# Antibody changes at the conserved serine of an acyl carrier protein

A serine in an Asp-Ser-Leu motif, where acyl carrier proteins normally bear their phosphopantetheine arm, is the landmark of this site. The target is an acyl carrier protein from the Bacteroidota/Chlorobiota group, and the binder is an antibody Fv with a heavy chain (HC) and a light chain (LC). All structures and binding outcomes here are predicted by modeling, not measured.

Target: MIEKIKAYIASSISDLQPEEIDVHDDLLGSGIIDSLGMMKLVVFIEAELNVKIPDADMVVEHFMTLGSIMDYLSKREDVHLNQD

Starting design: VH: EVQLVQSGAEVKKPGESLRISCKGSGYIFTDDWISWVRQMPGKGLEWMGRISPEDGETNYSPSFQGHVTLSADKSISTAYLQWSSLKASDTAIYYCARNNKRIGNGMDSWGQGTLVTVSS VL: DIQMTQSPSSLSASVGDRVTITCRASQSIGSIFNWYQQKPGKAPKLLIYAALFRMSGVPSRFSGRLSGTDFTLTISSLQPEDFATYYCQQQSGYLYTFGQGTKVEIK

Co-folded model of the target and the binder:
Amino acid sequence: MIEKIKAYIASSISDLQPEEIDVHDDLLGSGIIDSLGMMKLVVFIEAELNVKIPDADMVVEHFMTLGSIMDYLSKREDVHLNQD
Amino acid sequence: EVQLVQSGAEVKKPGESLRISCKGSGYIFTDDWISWVRQMPGKGLEWMGRISPEDGETNYSPSFQGHVTLSADKSISTAYLQWSSLKASDTAIYYCARNNKRIGNGMDSWGQGTLVTVSS
Amino acid sequence: DIQMTQSPSSLSASVGDRVTITCRASQSIGSIFNWYQQKPGKAPKLLIYAALFRMSGVPSRFSGRLSGTDFTLTISSLQPEDFATYYCQQQSGYLYTFGQGTKVEIK
Repeated sequence: MIEKIKAYIASSISDLQPEEIDVHDDLLGSGIIDSLGMMKLVVFIEAELNVKIPDADMVVEHFMTLGSIMDYLSKREDVHLNQD
Repeated sequence: EVQLVQSGAEVKKPGESLRISCKGSGYIFTDDWISWVRQMPGKGLEWMGRISPEDGETNYSPSFQGHVTLSADKSISTAYLQWSSLKASDTAIYYCARNNKRIGNGMDSWGQGTLVTVSS
Repeated sequence: DIQMTQSPSSLSASVGDRVTITCRASQSIGSIFNWYQQKPGKAPKLLIYAALFRMSGVPSRFSGRLSGTDFTLTISSLQPEDFATYYCQQQSGYLYTFGQGTKVEIK
């Protein structure tokens, strides 16, 4: 899953290569993505996993880094993650 | 806990100089920029500029360029906003705020504000 | 110059109402959008980061959405403590621009 997210960011959101995106990088603070890019990423994740992220879960702690996103997704009862 | 404590209210006359301060605690002061925001009586928020306490680099809003000076003394975790010659139109509340790098430079901690009153 | 148009400038609503405040930016590419709450006599407080995400400790009745260059703050069920002025903000590069504010009054 994380490699799909990196590939999406590289192809559709930024001009970075997938390997230039560290799981611990602050996605917005580092300038990798902007607010529109983050919205696109959320939509991509929902479509890829066929889930809806509820408004209650739209909090900073879940979406600061790729690591945070993966931790959040791994704890959802309606999501089965494949670690590429 | 992160705190920004500003200097007290000021009553000044046009033409006088003034420097107000913002002291940060509860975080590594040099990690984050400090912004200054003006709020004129009954008006909204206006970003004035920001300063890096690490190296003294500044960025100013075009509206405030040349009208105020930002500085910092990292040895005492303090940022400053300064006027060389106050005008009556400078009457406002002035806030400092931390631009937190970890959340895209969002202003996540604010000082309590410093009221500056400039009147004849 | 990037300009922000915030609407409405004020509104009155009853406790329990759904309230929506909108900001329109001239562009959204390369920008981070935020929402702040300011209660009378107090400093502003960051509510919503990056148009989407609530800051720690912000009640879940507050939410943000982004569509093109429009971004909205919604309060799903207005509470008496939500009486405040709300400001949107656009960050583009090193420049920050606040909207003109929306005063929310409780009937």

Numbering is sequential along each chain. At the start, LC CDR-L1 hydrogen-bonds to target D34 and the motif serine, S35. CDR-L2 lies against target M38 and M39 and follows the stretch from D55 to F63. Each mutant is built on, and compared with, the working design, meaning the best one so far.

## 1. LC R54V

LC R54V scores far below the starting design, which is retained. In CDR-L2, the arginine hydrogen-bonds to the backbone of target D55 and A56 and rests against A56 and V59, while its main chain pairs with M58 and V60. The mutant cannot be docked reliably. Valine is short and has no side-chain donor, so it probably cannot anchor this stretch.

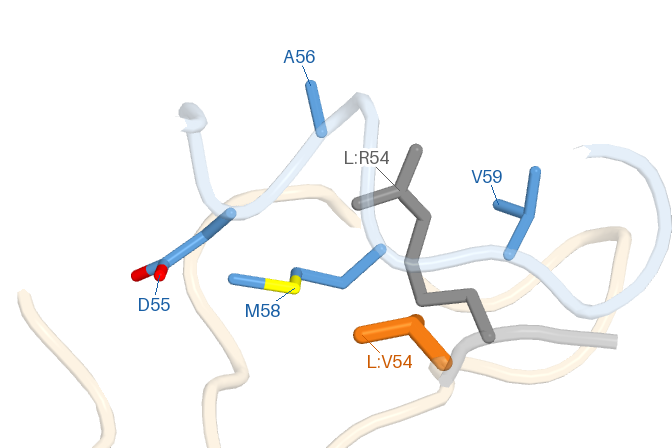
LC R54V near target D55, A56, M58 and V59, with the old side chain gray, the new one orange and target residues blue. Only one of the repeated predictions is pictured each time, with dashes for its possible hydrogen bonds; some don't hold up in repeat predictions, and the text doesn't count them.

## 2. HC I28T

HC I28T scores about level with the working design and is not kept. Neither side chain at this CDR-H1 position touches the target consistently. Elsewhere, LC F33 stops packing against target S35, at no evident cost.

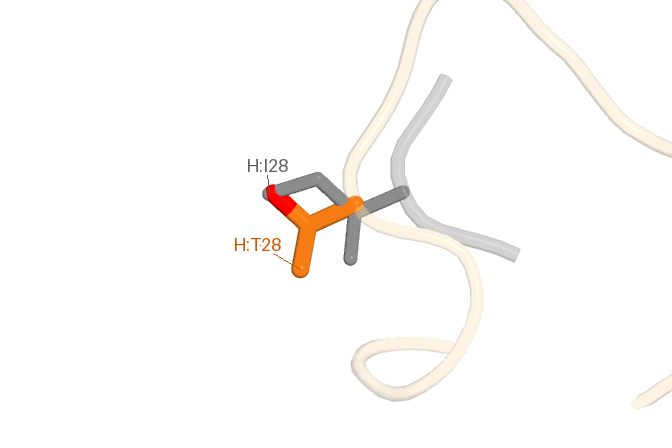
HC I28T, with no target residue near enough to draw.

## 3. HC G104N + LC R54P

HC G104N + LC R54P is predicted to destabilize the complex severely and is discarded. HC G104, in CDR-H3, only grazes target L28 and G29, whereas LC R54 makes several hydrogen bonds. No dependable binding mode emerges for the pair. Proline lacks both arginine's side-chain donors and a backbone NH, a plausible cause, although the asparagine may contribute.

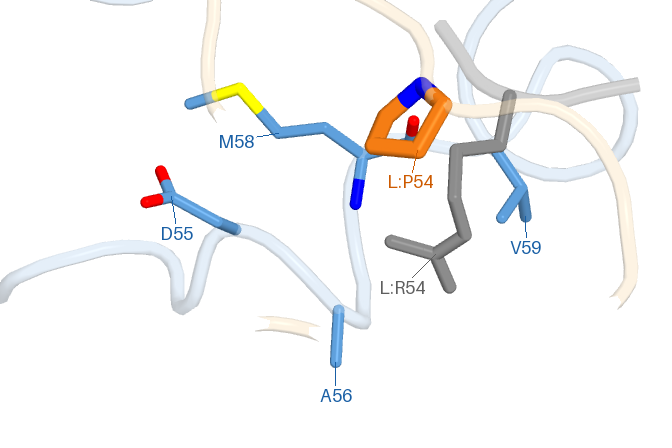
LC R54P beside target D55, A56, M58 and V59.

## 4. HC R102K

HC R102K is superior by the score and becomes the working design. This CDR-H3 arginine brushes target D26 and M64; lysine keeps the charge and also brushes G29. LC I32 shifts from target L28 to D34, and LC A50 loses its packing with L28. These contacts do not clearly explain the gain.

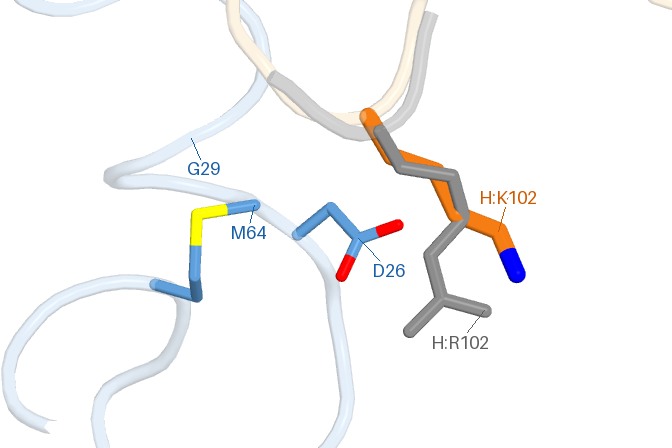
HC R102K with target D26, G29 and M64.

## 5. LC S56N

LC S56N is predicted to weaken binding and is dropped. The CDR-L2 serine hydrogen-bonds to target E61, but asparagine merely skims V60. A salt bridge from LC R65 to target D55 also disappears, while LC I32 leaves target D34 and, with LC A50, returns to L28. The short hydroxyl appears better placed for the glutamate than the longer amide.

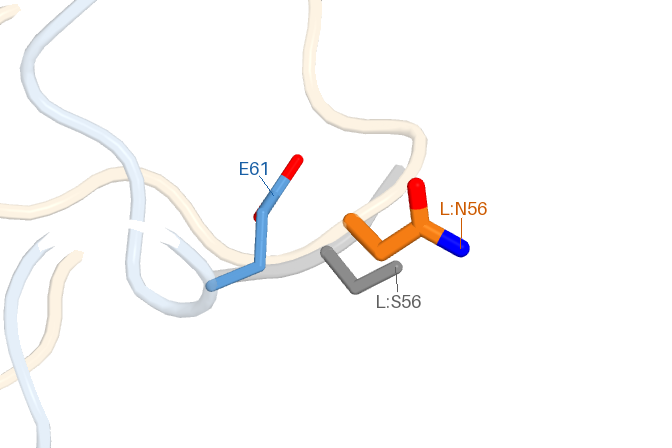
LC S56N next to target E61.

## 6. LC L52I

LC L52I scores below the working design and is set aside. Leucine in CDR-L2 nestles against target M38, M39 and M58, and isoleucine loses M38. At target S35, the LC A50 backbone hydrogen bond and LC F33 packing are also lost, despite renewed contact with L28. Branching nearer the backbone probably fits this methionine cluster less well.

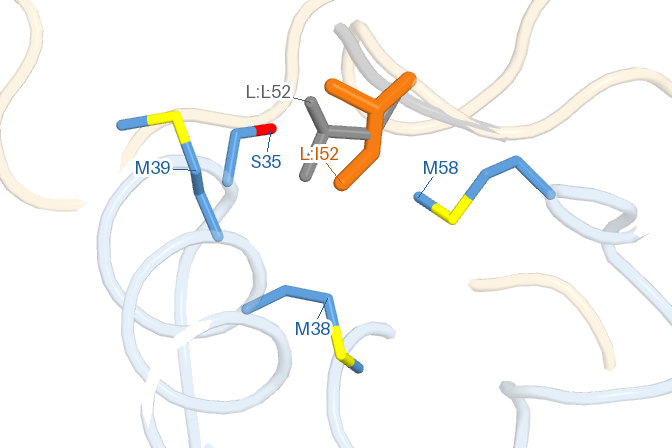
LC L52I among target S35, M38, M39 and M58.

## 7. LC Y49S

LC Y49S is predicted to stabilize the complex and is carried forward. The framework tyrosine now makes only glancing contact with target L28 and V60, and serine has no consistent partner. The new contacts come from CDR-H3: HC K101 meets target G29, HC N105 hydrogen-bonds to the G29 backbone, and HC I103 rests on V60. LC I32 gives up target D34. Removing the ring may let the HC loop move closer.

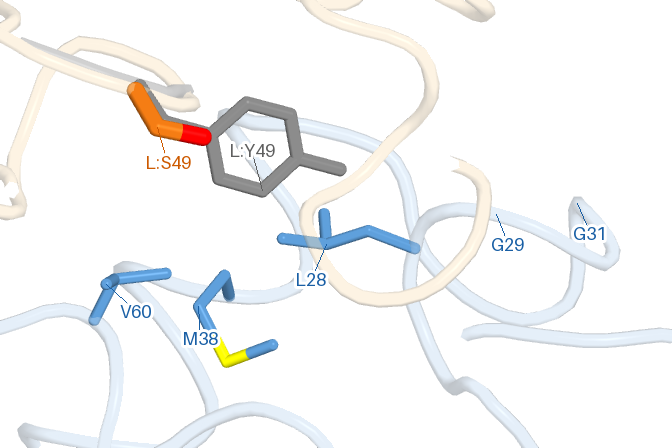
LC Y49S with target L28, G29, G31, M38 and V60.

## 8. LC R54K + LC M55I

LC R54K + LC M55I scores above the working design, and both changes are kept. Lysine loses the hydrogen bond to target A56 but retains the one to the D55 backbone, the main-chain pairing with M58 and V60, and the packing with V59. Isoleucine covers target V60 as methionine does. Both preserve the character of their positions, but the contacts neither explain the gain nor assign it to one change.

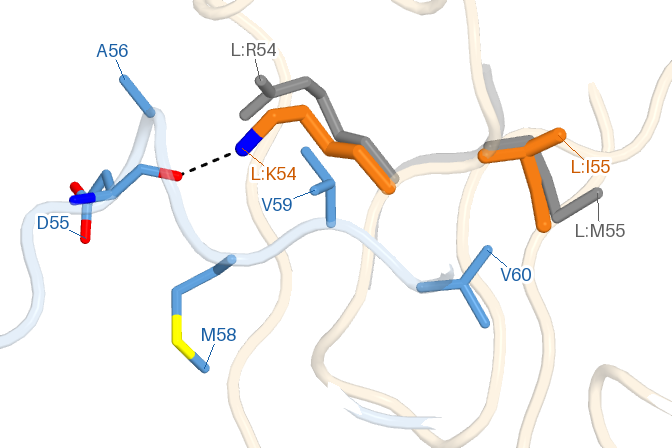
LC R54K + LC M55I along target D55, A56, M58, V59 and V60.

## 9. HC G104P + LC I55R

HC G104P + LC I55R is far inferior by the score and is discarded. The model finds no trustworthy placement for it. Proline restricts the CDR-H3 backbone beside target L28 and G29, while arginine brings charge to a nonpolar contact with target V60. Either could be responsible.

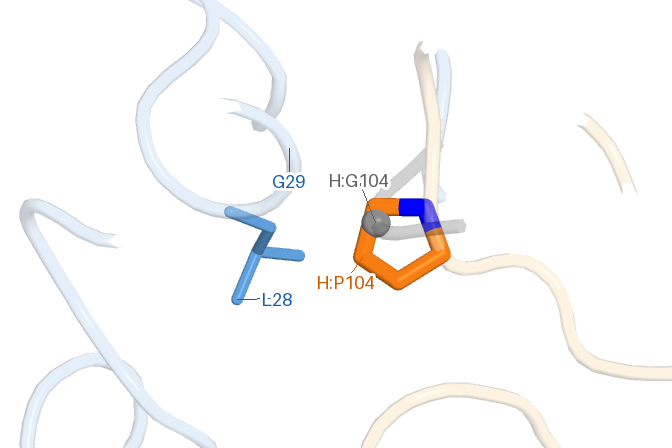
HC G104P near target L28 and G29.

## 10. LC G30A + LC S49R

LC G30A + LC S49R is predicted to weaken binding greatly and is not adopted. LC G30 makes a backbone hydrogen bond with target D34, and LC S49 sits lightly against L28 and V60. The mutant's binding mode is uncertain. A large, charged arginine between hydrophobic residues is the likelier problem, though it is not tested alone.

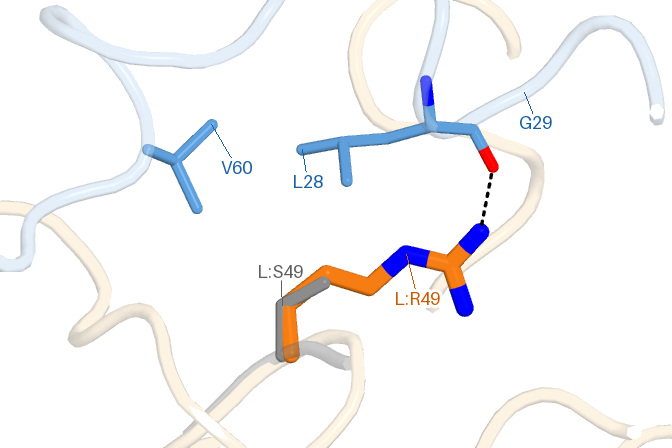
LC S49R beside target L28, G29 and V60.

## 11. HC G104R + LC S56D

HC G104R + LC S56D scores far below the working design, which stands. No reliable complex is obtained. Arginine may crowd CDR-H3 near target L28 and G29. Aspartate replaces a serine that here only brushes target E61, and could repel that glutamate. The two effects cannot be separated.

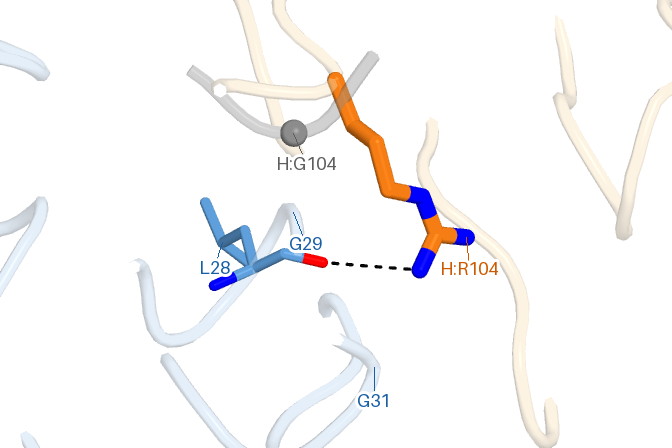
HC G104R near target L28, G29 and G31.

## 12. LC L52D + LC S56D

LC L52D + LC S56D is predicted to destabilize the complex sharply and is dropped. Its position on the target cannot be modeled with confidence. One carboxylate replaces the leucine amid target M38, M39 and M58, where shedding water would be costly, and the other again faces target E61. Both may contribute.

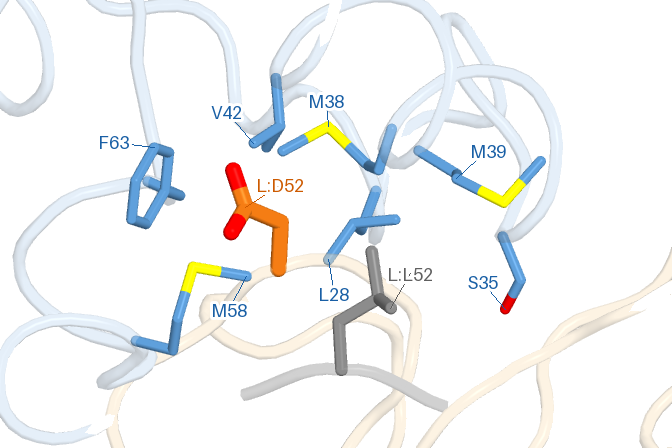
LC L52D, overlaid on the working design's pose, with target L28, S35, M38, M39, V42, M58 and F63.

## 13. HC I103Y + LC S49L

HC I103Y + LC S49L is predicted to strengthen binding and becomes the working design. Tyrosine keeps isoleucine's contact with target V60. Leucine turns serine's light touch into packing against target L28, V60 and M64. LC F53 also reaches target M64, LC S56 regains its hydrogen bond to E61, and LC L66 trades L36 for M39. Leucine plausibly fills the hydrophobic space without displacing CDR-H3, but the gain belongs to the pair.

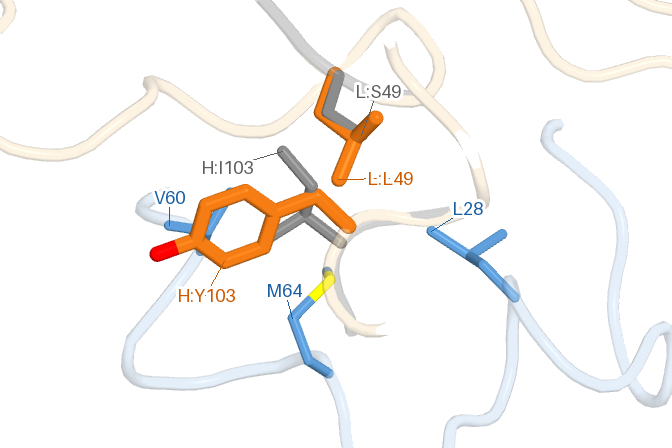
LC S49L + HC I103Y with target L28, V60 and M64.

## 14. HC G104L

HC G104L is far inferior by the score and is not kept. Leucine adds packing and a main-chain hydrogen bond with target L28, while LC I32 gains target D34 and LC S63 gains D55. However, LC I32 and LC L49 both lose target L28, and HC K101 loses G29. The added side chain seems to displace better contacts. Together with the paired asparagine, proline and arginine mutants, this suggests that the loop needs glycine's small size or flexibility.

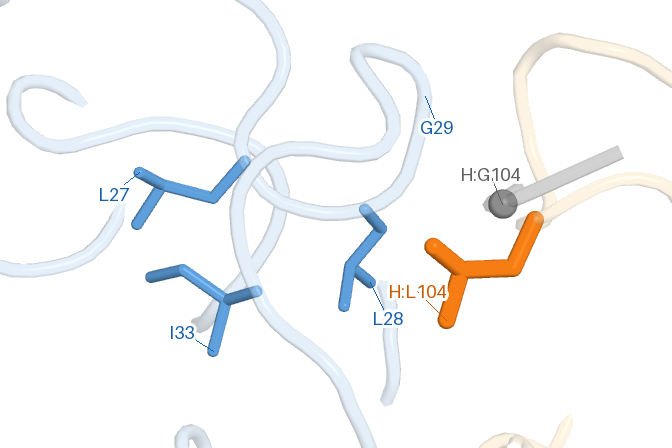
HC G104L with target L27, L28, G29 and I33.

## 15. LC G30D

LC G30D leaves predicted binding essentially unchanged, and glycine stays. The backbone hydrogen bond to target D34 survives, although two negative charges now lie close together. A contact made through the main chain may explain this tolerance.

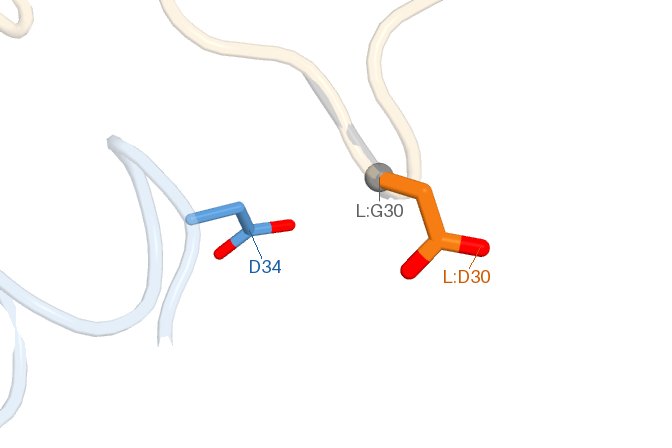
LC G30D beside target D34.

## The final design

The best design is mutant 13, which scores far above the start and has a confidently modeled interface. It carries HC R102K + HC I103Y + LC Y49L + LC R54K + LC M55I.

Final design: VH: EVQLVQSGAEVKKPGESLRISCKGSGYIFTDDWISWVRQMPGKGLEWMGRISPEDGETNYSPSFQGHVTLSADKSISTAYLQWSSLKASDTAIYYCARNNKKYGNGMDSWGQGTLVTVSS VL: DIQMTQSPSSLSASVGDRVTITCRASQSIGSIFNWYQQKPGKAPKLLILAALFKISGVPSRFSGRLSGTDFTLTISSLQPEDFATYYCQQQSGYLYTFGQGTKVEIK

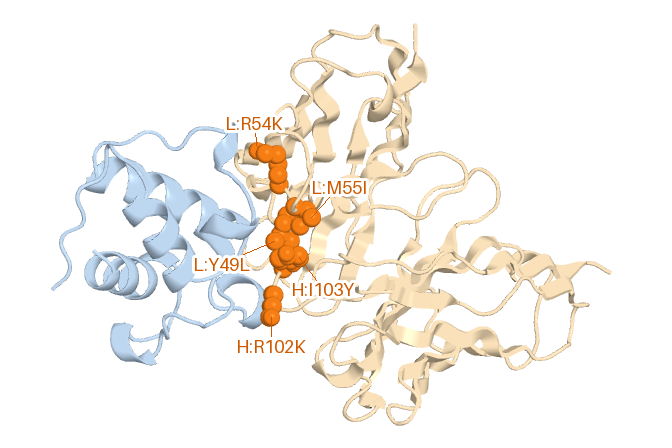
The whole final complex, with the target pale blue, the binder pale orange and side chains that differ from the start as orange spheres.

## What the predictions favor

CDR-L2 carries much of the modeled interface. The predictions favor leucine at LC 52 against target M38 and M39, and a long, basic side chain at LC 54 to reach the target D55 backbone. LC 55 suits a nonpolar residue over target V60, and LC 56 a serine facing E61. LC F53, never varied, spans the hydrophobic surface from target M38 to M64, while the backbones of CDR-L1 and LC A50 hold target D34 and S35.

Around target L28, V60 and M64, the best combination is leucine at LC 49 with tyrosine at HC 103. Lysine is preferred to arginine at HC 102, and glycine at HC 104 appears to let its neighbors engage target G29.

The predictions disfavor replacing HC G104, valine at LC 54, isoleucine at LC 52 and asparagine at LC 56. On the weaker evidence of paired changes, they also argue against proline at LC 54, charge at LC 49, 52 or 55, and an acid opposite target E61.